Q: A tryptophan stands on one strand of this target's binding site, a broad, flat aromatic among smaller neighbours. The target is UPF0587 protein GA18326 from Papilio xuthus, and the binder is a 91-residue miniprotein.

Target sequence: MVKIALQIKATLECVEKLYTNHPYYQWFLKLKCGSCGEVSEKFHDLTEAEKVPQKHNRSETNLLIKCKLCSRENSMDVIEGSNGVFTSNDVNKFKTIVIFDCRGVEPVDFEPKSGWIAEAEDDGKYI

Starting binder sequence: GKEELIKKIKEFLEIIDKAPKKDGRYVLTANFILSMSEDTGLAKQLKGAALIDENGKLNGESDDFSTPIPFEEKVVKKIKKKLKKILKELQ

The two are predicted to dock like this:
């Protein structure tokens, strides 16, 4: 069981906040099986809002995936409350924007899809 | 030079004006935003991502993103204002 943080790096102009449409954002990841080292050929996605039942118990997970090579059943969750907002204070630095709880798999590549939101700088003035 | 930058700024303003809108936000590609920022020093975008374990070890790293980013109208207005200011100073 491993916690993996996804950090983003950005430089901002006219933008104060950059974030995702949480909890609906689909995180597209290539996954490495912890048992045999097989890396998925395609990106798999998970989102906090979507849960699937696990066969052996009544618990739920955001992603249930069977290793293509060794057939081990692995799972991954978006950690509740871990989604972050990249701000002007974070410019040119990596900042955590989500954390995954990984059981049997590790993410090794990320492809951002649509669902990012860029908000304007707040002027902070009364007129 | 200067003439080439003027041409690029005018082109950027035109592309912004024609950009599709969704839910009151302009949709611009990451590559367009990156190109505009590299040429003008304005309007930045997502540059990279890293997957890091609890010990700070790198599991993976990504860059070269082309994902469209929807911008609030207020952000777009500020970008346009800054581009127009640069254009005026060059001319």
């Amino acid at each position: 069981m491993v916690k993996i943080a996804l950090q983003i790096k950005a430089t901002l102009e006219c933008v104060e906040k950059l974030y995702t449409n949480h909890p609906y954002y689909q995180w597209f990841l290539k996954l490495k099986c912890g048992s045999c080292g097989e890396v998925s050929e395609k990106f798999h996605d998970l989102t906090e809002a979507e849960k699937v039942p696990q066969k052996h118990n009544r618990s739920e997970t955001n992603l249930l995936i069977k290793c293509k090579l060794c057939s081990r059943e692995n799972s991954m969750d978006v950690i509740e409350g871990s989604n972050g907002v990249f701000t002007s204070n974070d410019v040119n630095k990596f900042k955590t924007i989500v954390i995954f709880d990984c059981r049997g798999v590790e993410p090794v590549d990320f492809e951002p899809k649509s669902g990012w939101i860029a908000e304007a700088e707040d002027d902070g003035k009364y007129i | 030079g200067k003439e080439e930058l003027i041409k690029k700024i005018k082109e950027f303003l035109e592309i912004i004006d024609k950009a599709p809108k969704k839910d009151g936000r302009y949709v611009l590609t990451a590559n367009f935003i990156l190109s505009m920022s590299e040429d003008t020093g304005l309007a930045k975008q997502l540059k990279g991502a890293a997957l890091i374990d609890e010990n700070g070890k790198l599991n993976g790293e990504s860059d070269d993103f082309s994902t469209p980013i929807p911008f609030e109208e207020k952000v777009v207005k500020k970008i346009k204002k800054k581009l127009k200011k640069i254009l005026k100073e060059l001319q």

Where do the judgements about binding come from?

A: Every one comes from a computed estimate of the interface, and the structures are computed too; nothing is measured.

Q: The tryptophan is the target's Trp116. How does the starting binder meet it?

A: That can't be said, because the starting design has no pose that can be trusted. Each round changes a few residues on the best design so far, the running best, and a set is kept only if it comes out ahead.

Q: Round one is N59K + S62I + V75A. The first two sit on the binder's strand 3, the third on helix 3. What happens?

A: It comes out behind in the prediction, so the running best stays as it is. Lysine adds charge, isoleucine adds grease and alanine trims bulk, but neither design is placed reliably on the target, so no contact can explain the result.

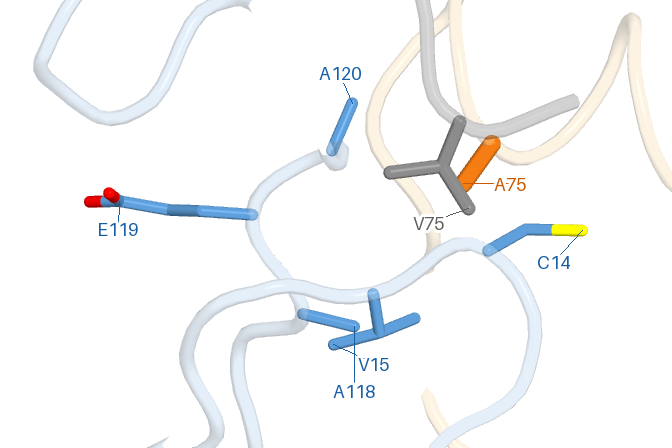
Close-up of V75A beside the target's Cys14, Val15, Ala118, Glu119 and Ala120, with the old side chain gray, the new one orange and the target blue. These views use one predicted model apiece and draw its polar contacts as dashes; the discussion ignores those that don't recur across predictions.

Q: Round two is L42A + E72L, both in binder loops. One position loses a large greasy side chain and the other swaps a negative charge for one.

A: The pair comes out behind, and neither change is kept. The pose is still uncertain on both sides of the comparison, so the cause stays open.

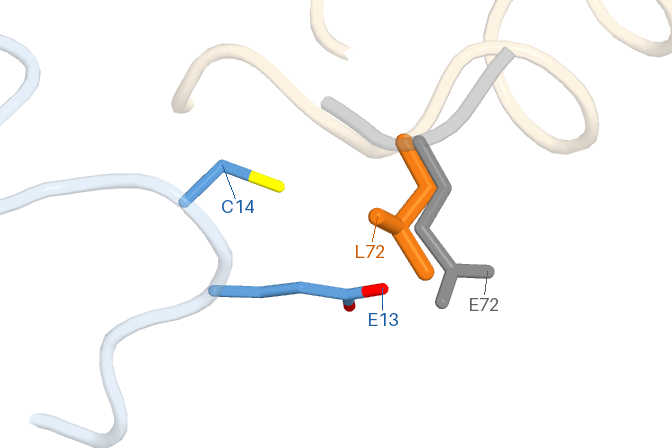
Close-up of E72L near the target's Glu13 and Cys14, with the old binder laid onto the new pose.

Q: Round three is E54L + S62A: a loop glutamate becomes leucine, and a strand 3 serine becomes alanine. Does removing polarity help?

A: Not in this pairing, which comes out behind in the prediction and is dropped. Once more there is no dependable pose from which to read a reason.

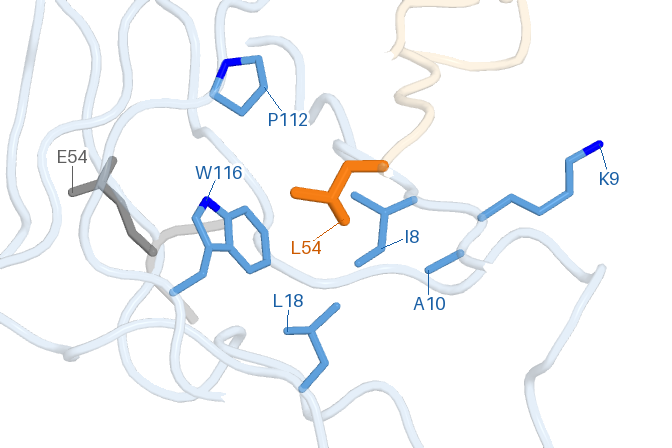
Close-up of E54L near the target's Ile8, Lys9, Ala10, Leu18, Pro112 and Trp116, with the old binder laid onto the new pose.

Q: Round four is Q45L + A50M + P70L, in a loop, on strand 2 and on strand 4. All three bring in larger or more flexible greasy side chains.

A: This comes out far ahead, and all three changes carry forward. There is now a confident pose. Leu45 lies against the target's Val15 and pairs through its backbone with Thr11. Met50 reaches Phe94 while its backbone bonds to Gln7. Leu70 covers Ile117, with backbone hydrogen bonds to Trp116 and Ala118. One likely factor is that proline has no backbone N–H, which limits strand pairing, but the three changes can't be separated.

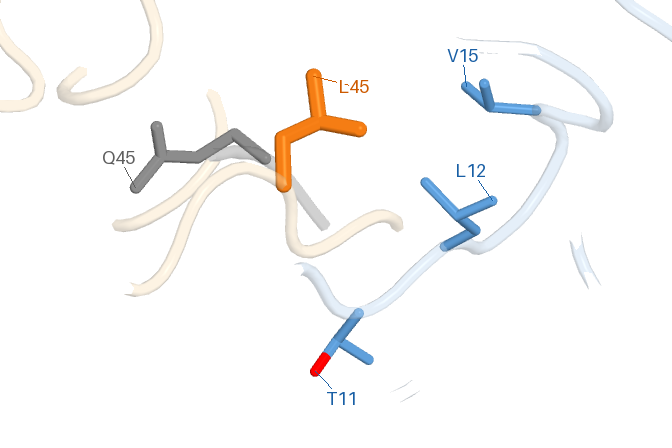
Close-up of Q45L with the target's Thr11, Leu12 and Val15.

Q: Round five is R25N + I52K + V75A. In the running best, the binder's Arg25 bridges to the target's Glu119 and rests on Ile117, Ile52 covers Ala5 and Gln7, and Val75 touches Cys14, Glu119 and Ala120.

A: It comes out far behind, and the running best is unchanged. Asn25 loses its steady contacts, Lys52 keeps only the backbone bond to Ala5, and Ala75 keeps only Ala120. The shorter asparagine probably can't replace arginine's reach or charge, though the blame may be shared.

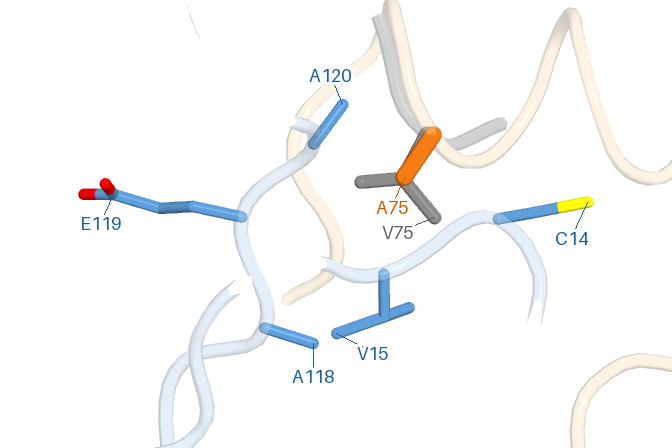
Close-up of V75A with the target's Cys14, Val15, Ala118, Glu119 and Ala120.

Q: Round six is A49G + E72K + K78N. Ala49 is on strand 2 against the target's Phe110, Glu72 is in a loop by Glu119, and Lys78 is on helix 3 by Cys14 and Ala120.

A: The set comes out behind and is not kept. Lys72 does gain a salt bridge with Glu119, but Gly49 makes only faint contact and Asn78 loses Ala120. Elsewhere, Arg25 gives up its own bridge to Glu119. A plausible reading is that one attraction was traded for another while side-chain cover shrank.

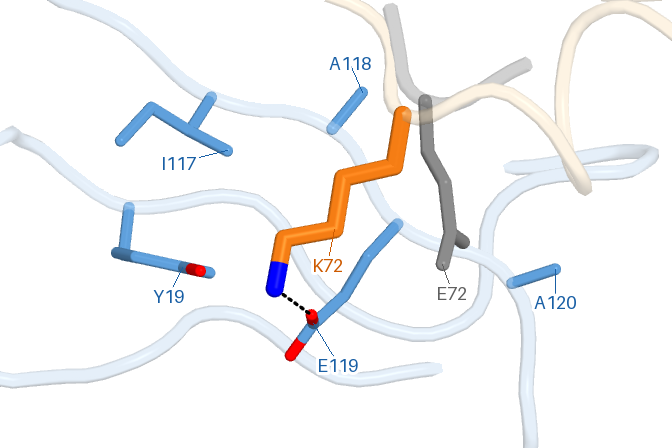
Close-up of E72K with the target's Tyr19, Ile117, Ala118, Glu119 and Ala120.

Q: Round seven is N59D + L70F. The binder's Asn59 hydrogen-bonds to the target's Glu106, and Leu70 sits on Ile117.

A: This comes out far behind in the prediction, so both changes are dropped. Phe70 keeps its backbone bonds and Ile117, and even adds Gly115. Asp59 loses its hold on Glu106, plausibly because two negative charges repel. That makes position 59 the likelier problem, without proving it.

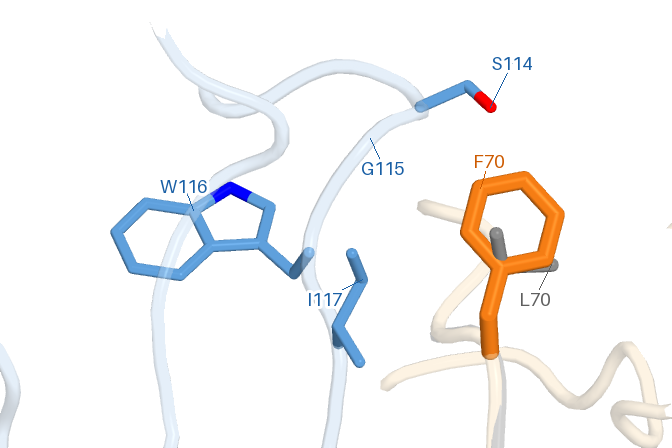
Close-up of L70F with the target's Ser114, Gly115, Trp116 and Ile117.

Q: Round eight is D53V + E72Y + K78R. Asp53, in a loop, only grazes the target's Lys3 and Ile4; Glu72 and Lys78 have the contacts already described.

A: It comes out far behind, and the running best stands. The trusted pose disappears altogether, so the new side chains have no contacts worth reading, and nothing shows which of the three is responsible.

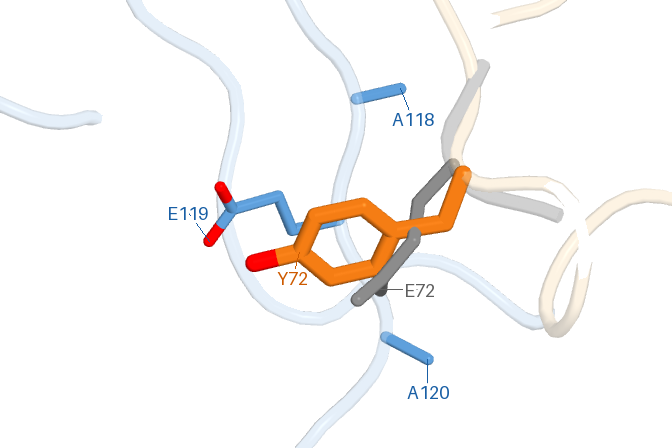
Close-up of E72Y near the target's Ala118, Glu119 and Ala120, with the variant laid onto the earlier design's pose.

Q: Round nine is A49V + E72T. One adds a little bulk facing the target's Phe110; the other replaces a charged side chain with a small, neutral one that can still hydrogen-bond.

A: The pair comes out ahead, and both changes join the running best. Val49 touches Leu6 as well as Phe110. Thr72 keeps its backbone bond to Ala118 and its contact with Glu119, and adds a hydrogen bond to Asp123. Losing a negative charge beside two acids may help, but valine arrived at the same time. Arg25's bridge to Glu119 is lost along the way.

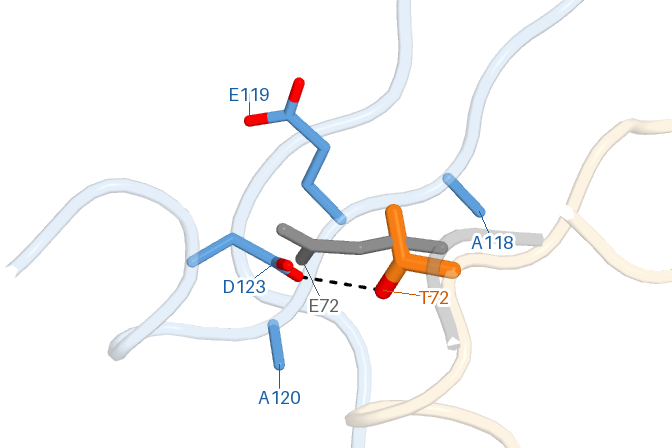
Close-up of E72T with the target's Ala118, Glu119, Ala120 and Asp123.

Q: Round ten is L51E + F65N. The binder's Leu51 lies across the target's Ile4, Leu6, Pro107, Val108 and Asp109, while Phe65 covers Pro112 and Trp116.

A: It comes out far behind, and neither is kept. The binder shifts on the target: Glu51 ends up against Phe94 alone, and Asn65 has no steady contact. Putting a charge and a polar group where greasy side chains were covering mostly greasy residues is the probable reason.

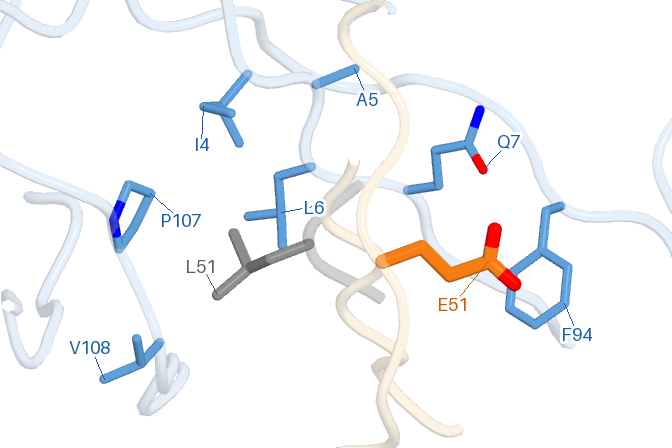
Close-up of L51E with the target's Ile4, Ala5, Leu6, Gln7, Phe94, Pro107 and Val108.

Q: Round eleven is A43Q + I52S + D53E. Ala43 holds the target's Glu13 through its own backbone, and Ile52 lies on Gln7.

A: This comes out far behind in the prediction and is discarded. Gln43 touches Glu13 but loses the backbone bond. Ser52 keeps its backbone bond to Ala5 and loses Gln7, probably because it is too small. Glu53 gains Val2 and Ile4, which doesn't make up the difference.

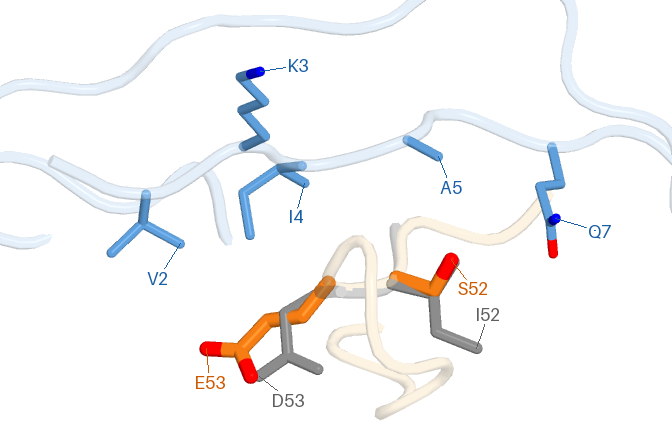
Close-up of I52S and D53E with the target's Val2, Lys3, Ile4, Ala5 and Gln7.

Q: Round twelve is D53N + P68D + V75A. Asp53 grazes the target's Lys3 and Ile4, Pro68 rests on Ser114, and Val75 touches Cys14, Val15, Glu119 and Ala120.

A: The set comes out ahead, and all three changes carry forward. Yet the contacts thin out: Asn53 still only grazes, Asp68 touches Ser114 and Gly115 weakly, and Ala75 keeps just Ala120. Lys47 regains Ala10, a small gain. The contacts don't account for the improvement, and V75A was also part of two sets that fell behind.

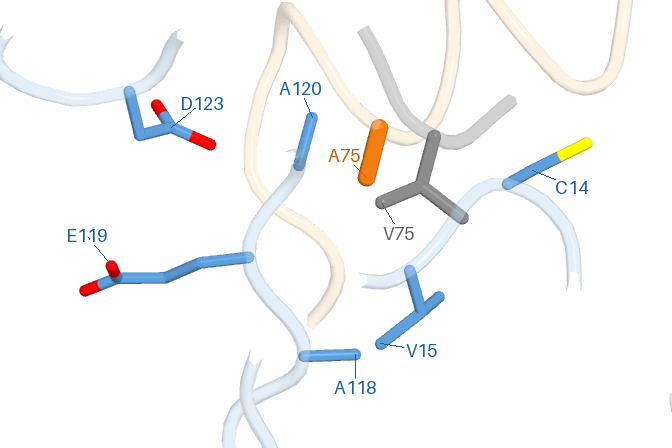
Close-up of V75A with the target's Cys14, Val15, Ala118, Glu119, Ala120 and Asp123.

Q: Round thirteen is L45K + I52R, which puts two positive charges in place of greasy side chains. Leu45 now covers the target's Leu12 and Val15.

A: It comes out behind, and the running best keeps both original residues. Arg52 looks good on paper, with a new hydrogen bond to Gln7 and its backbone bond to Ala5 intact. Lys45, however, loses Leu12, Val15 and the backbone bond to Thr11. A charge probably suits that greasy patch poorly.

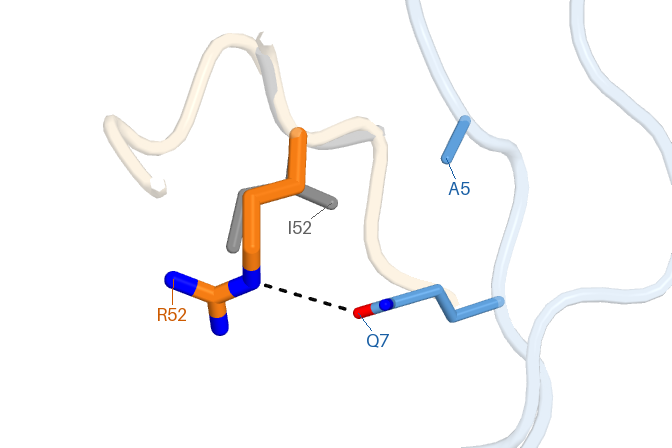
Close-up of I52R with the target's Ala5 and Gln7.

Q: Round fourteen is R25L + G48E + M50I. Arg25 rests on the target's Ile117, Gly48 pairs through its backbone with Lys9, and Met50 touches Phe94.

A: The result is level with the running best, so nothing is carried forward. Leu25 still covers Ile117, Glu48 adds contact with Lys9 and Phe94, and Ile50 adds Gln7. Against that, Lys47 loses Ala10 and Thr11, and Asn59 loses its bond to the backbone of Pro107. Gains and losses may simply offset each other.

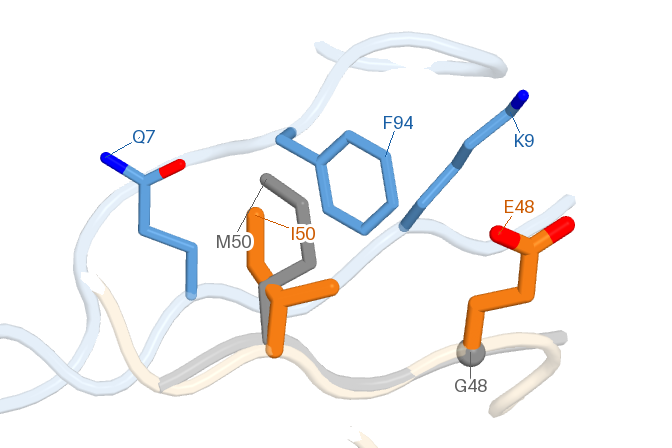
Close-up of M50I and G48E with the target's Gln7, Lys9 and Phe94.

Q: Round fifteen is G48E + N59K + G60I. Asn59 bonds to the target's Glu106 and to the backbone of Pro107; Gly60, beside it on strand 3, barely meets Val108.

A: It comes out far behind and is dropped. Glu48 forms a salt bridge with Lys9, and Ile60 reaches Asp109, but Lys59 keeps no steady contact. Opposite charge to Glu106 apparently doesn't secure the bonds asparagine made. Ile60 could also contribute to the loss.

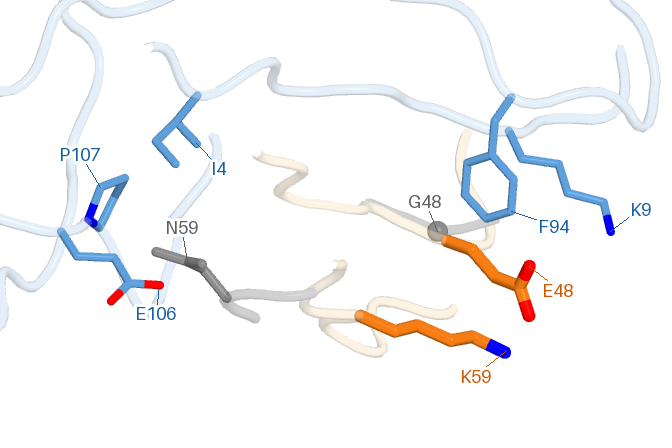
Close-up of G48E and N59K with the target's Ile4, Lys9, Phe94, Glu106 and Pro107.

Q: Round sixteen is L45H + V49A + L70E. Three greasy side chains give way to an aromatic polar one, a smaller one and a charged one.

A: It comes out about even, and the running best is retained. His45 keeps the backbone bond to Thr11 but loses Leu12 and Val15. Ala49 touches its neighbours only lightly. Glu70 keeps both backbone bonds and its contact with Ile117. The lost contacts would suggest a penalty, so they don't explain the tie.

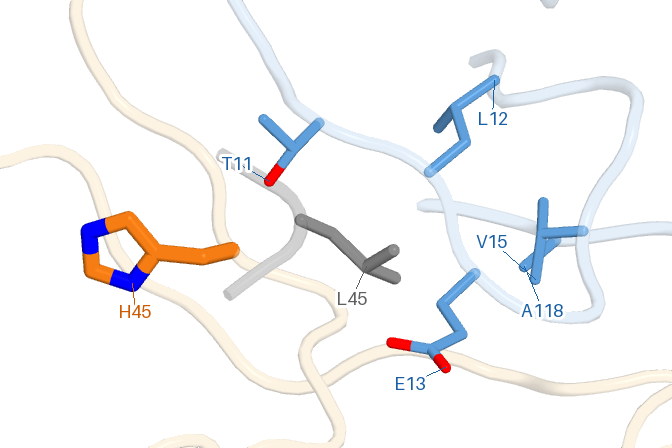
Close-up of L45H with the target's Thr11, Leu12, Glu13, Val15 and Ala118.

Q: Round seventeen is V49A + T72E, which returns both positions to their starting residues on the current background.

A: This comes out far behind, and Val49 and Thr72 stay. Ala49 keeps Phe110 but loses Leu6. Glu72 loses Asp123, though it regains a bond to the backbone of Ala120, and Lys74 forms a salt bridge with Asp123. Negative charge crowding near Glu119 and Asp123 is a reasonable suspect, since V49A also appeared in the set that tied.

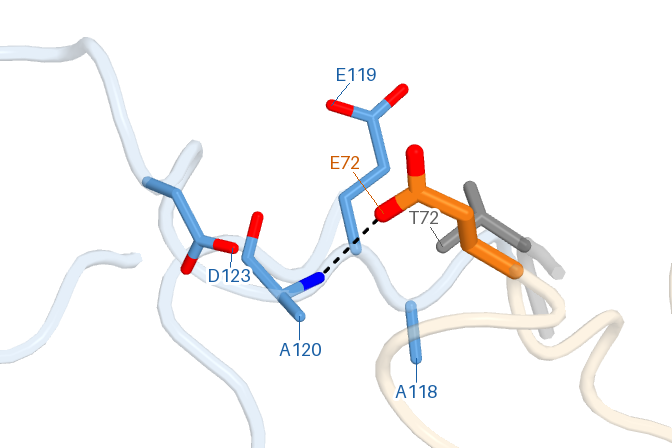
Close-up of T72E with the target's Ala118, Glu119, Ala120 and Asp123.

Q: Which design stands at the end?

A: The one from round twelve, which comes out far ahead of the start in the prediction. It carries Q45L, A49V, A50M, D53N, P68D, P70L, E72T and V75A.

Final binder sequence: GKEELIKKIKEFLEIIDKAPKKDGRYVLTANFILSMSEDTGLAKLLKGVMLINENGKLNGESDDFSTDILFTEKAVKKIKKKLKKILKELQ

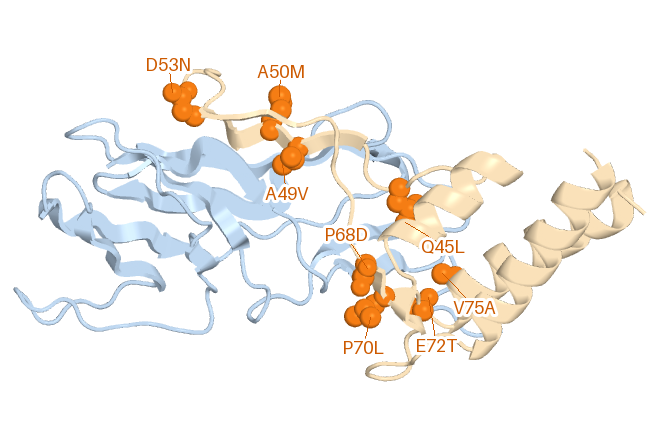
The whole final complex, with the target pale blue, the binder pale orange and the side chains that differ from the start shown as orange spheres.

Q: What does this target want from a binder?

A: The predictions favor a strand-paired, greasy centre with polar contacts around it. Binder strand 2, positions 47 to 52, pairs by backbone with the target's Ala5, Gln7 and Lys9, while positions 70 and 72 pair with Trp116 and Ala118.

Greasy side chains suit positions 45, 49, 50, 51 and 52. Leucine at 51 covers the most, and isoleucine at 52 outlasts lysine, serine and arginine, always in mixed sets. Position 50 accepts methionine or perhaps isoleucine. Phe65 covers Phe110, Pro112 and Trp116. Leucine serves at 70, though glutamate there was part of a tie.

At the edges, the predictions favor asparagine at 59, where aspartate and lysine both lose the contacts, and threonine at 72, by Asp123. Lysines at 74, 78 and 82 face the acidic Asp122 or Glu13.

What to avoid is probably charge at 51, lysine at 45, glycine at 49 and glutamate at 72, though each was tested only alongside other changes. Alanine at 75 remains unsettled, since its results depend on its companions. Nor is a new salt bridge enough: sets that gained one still fell behind when other contacts were lost.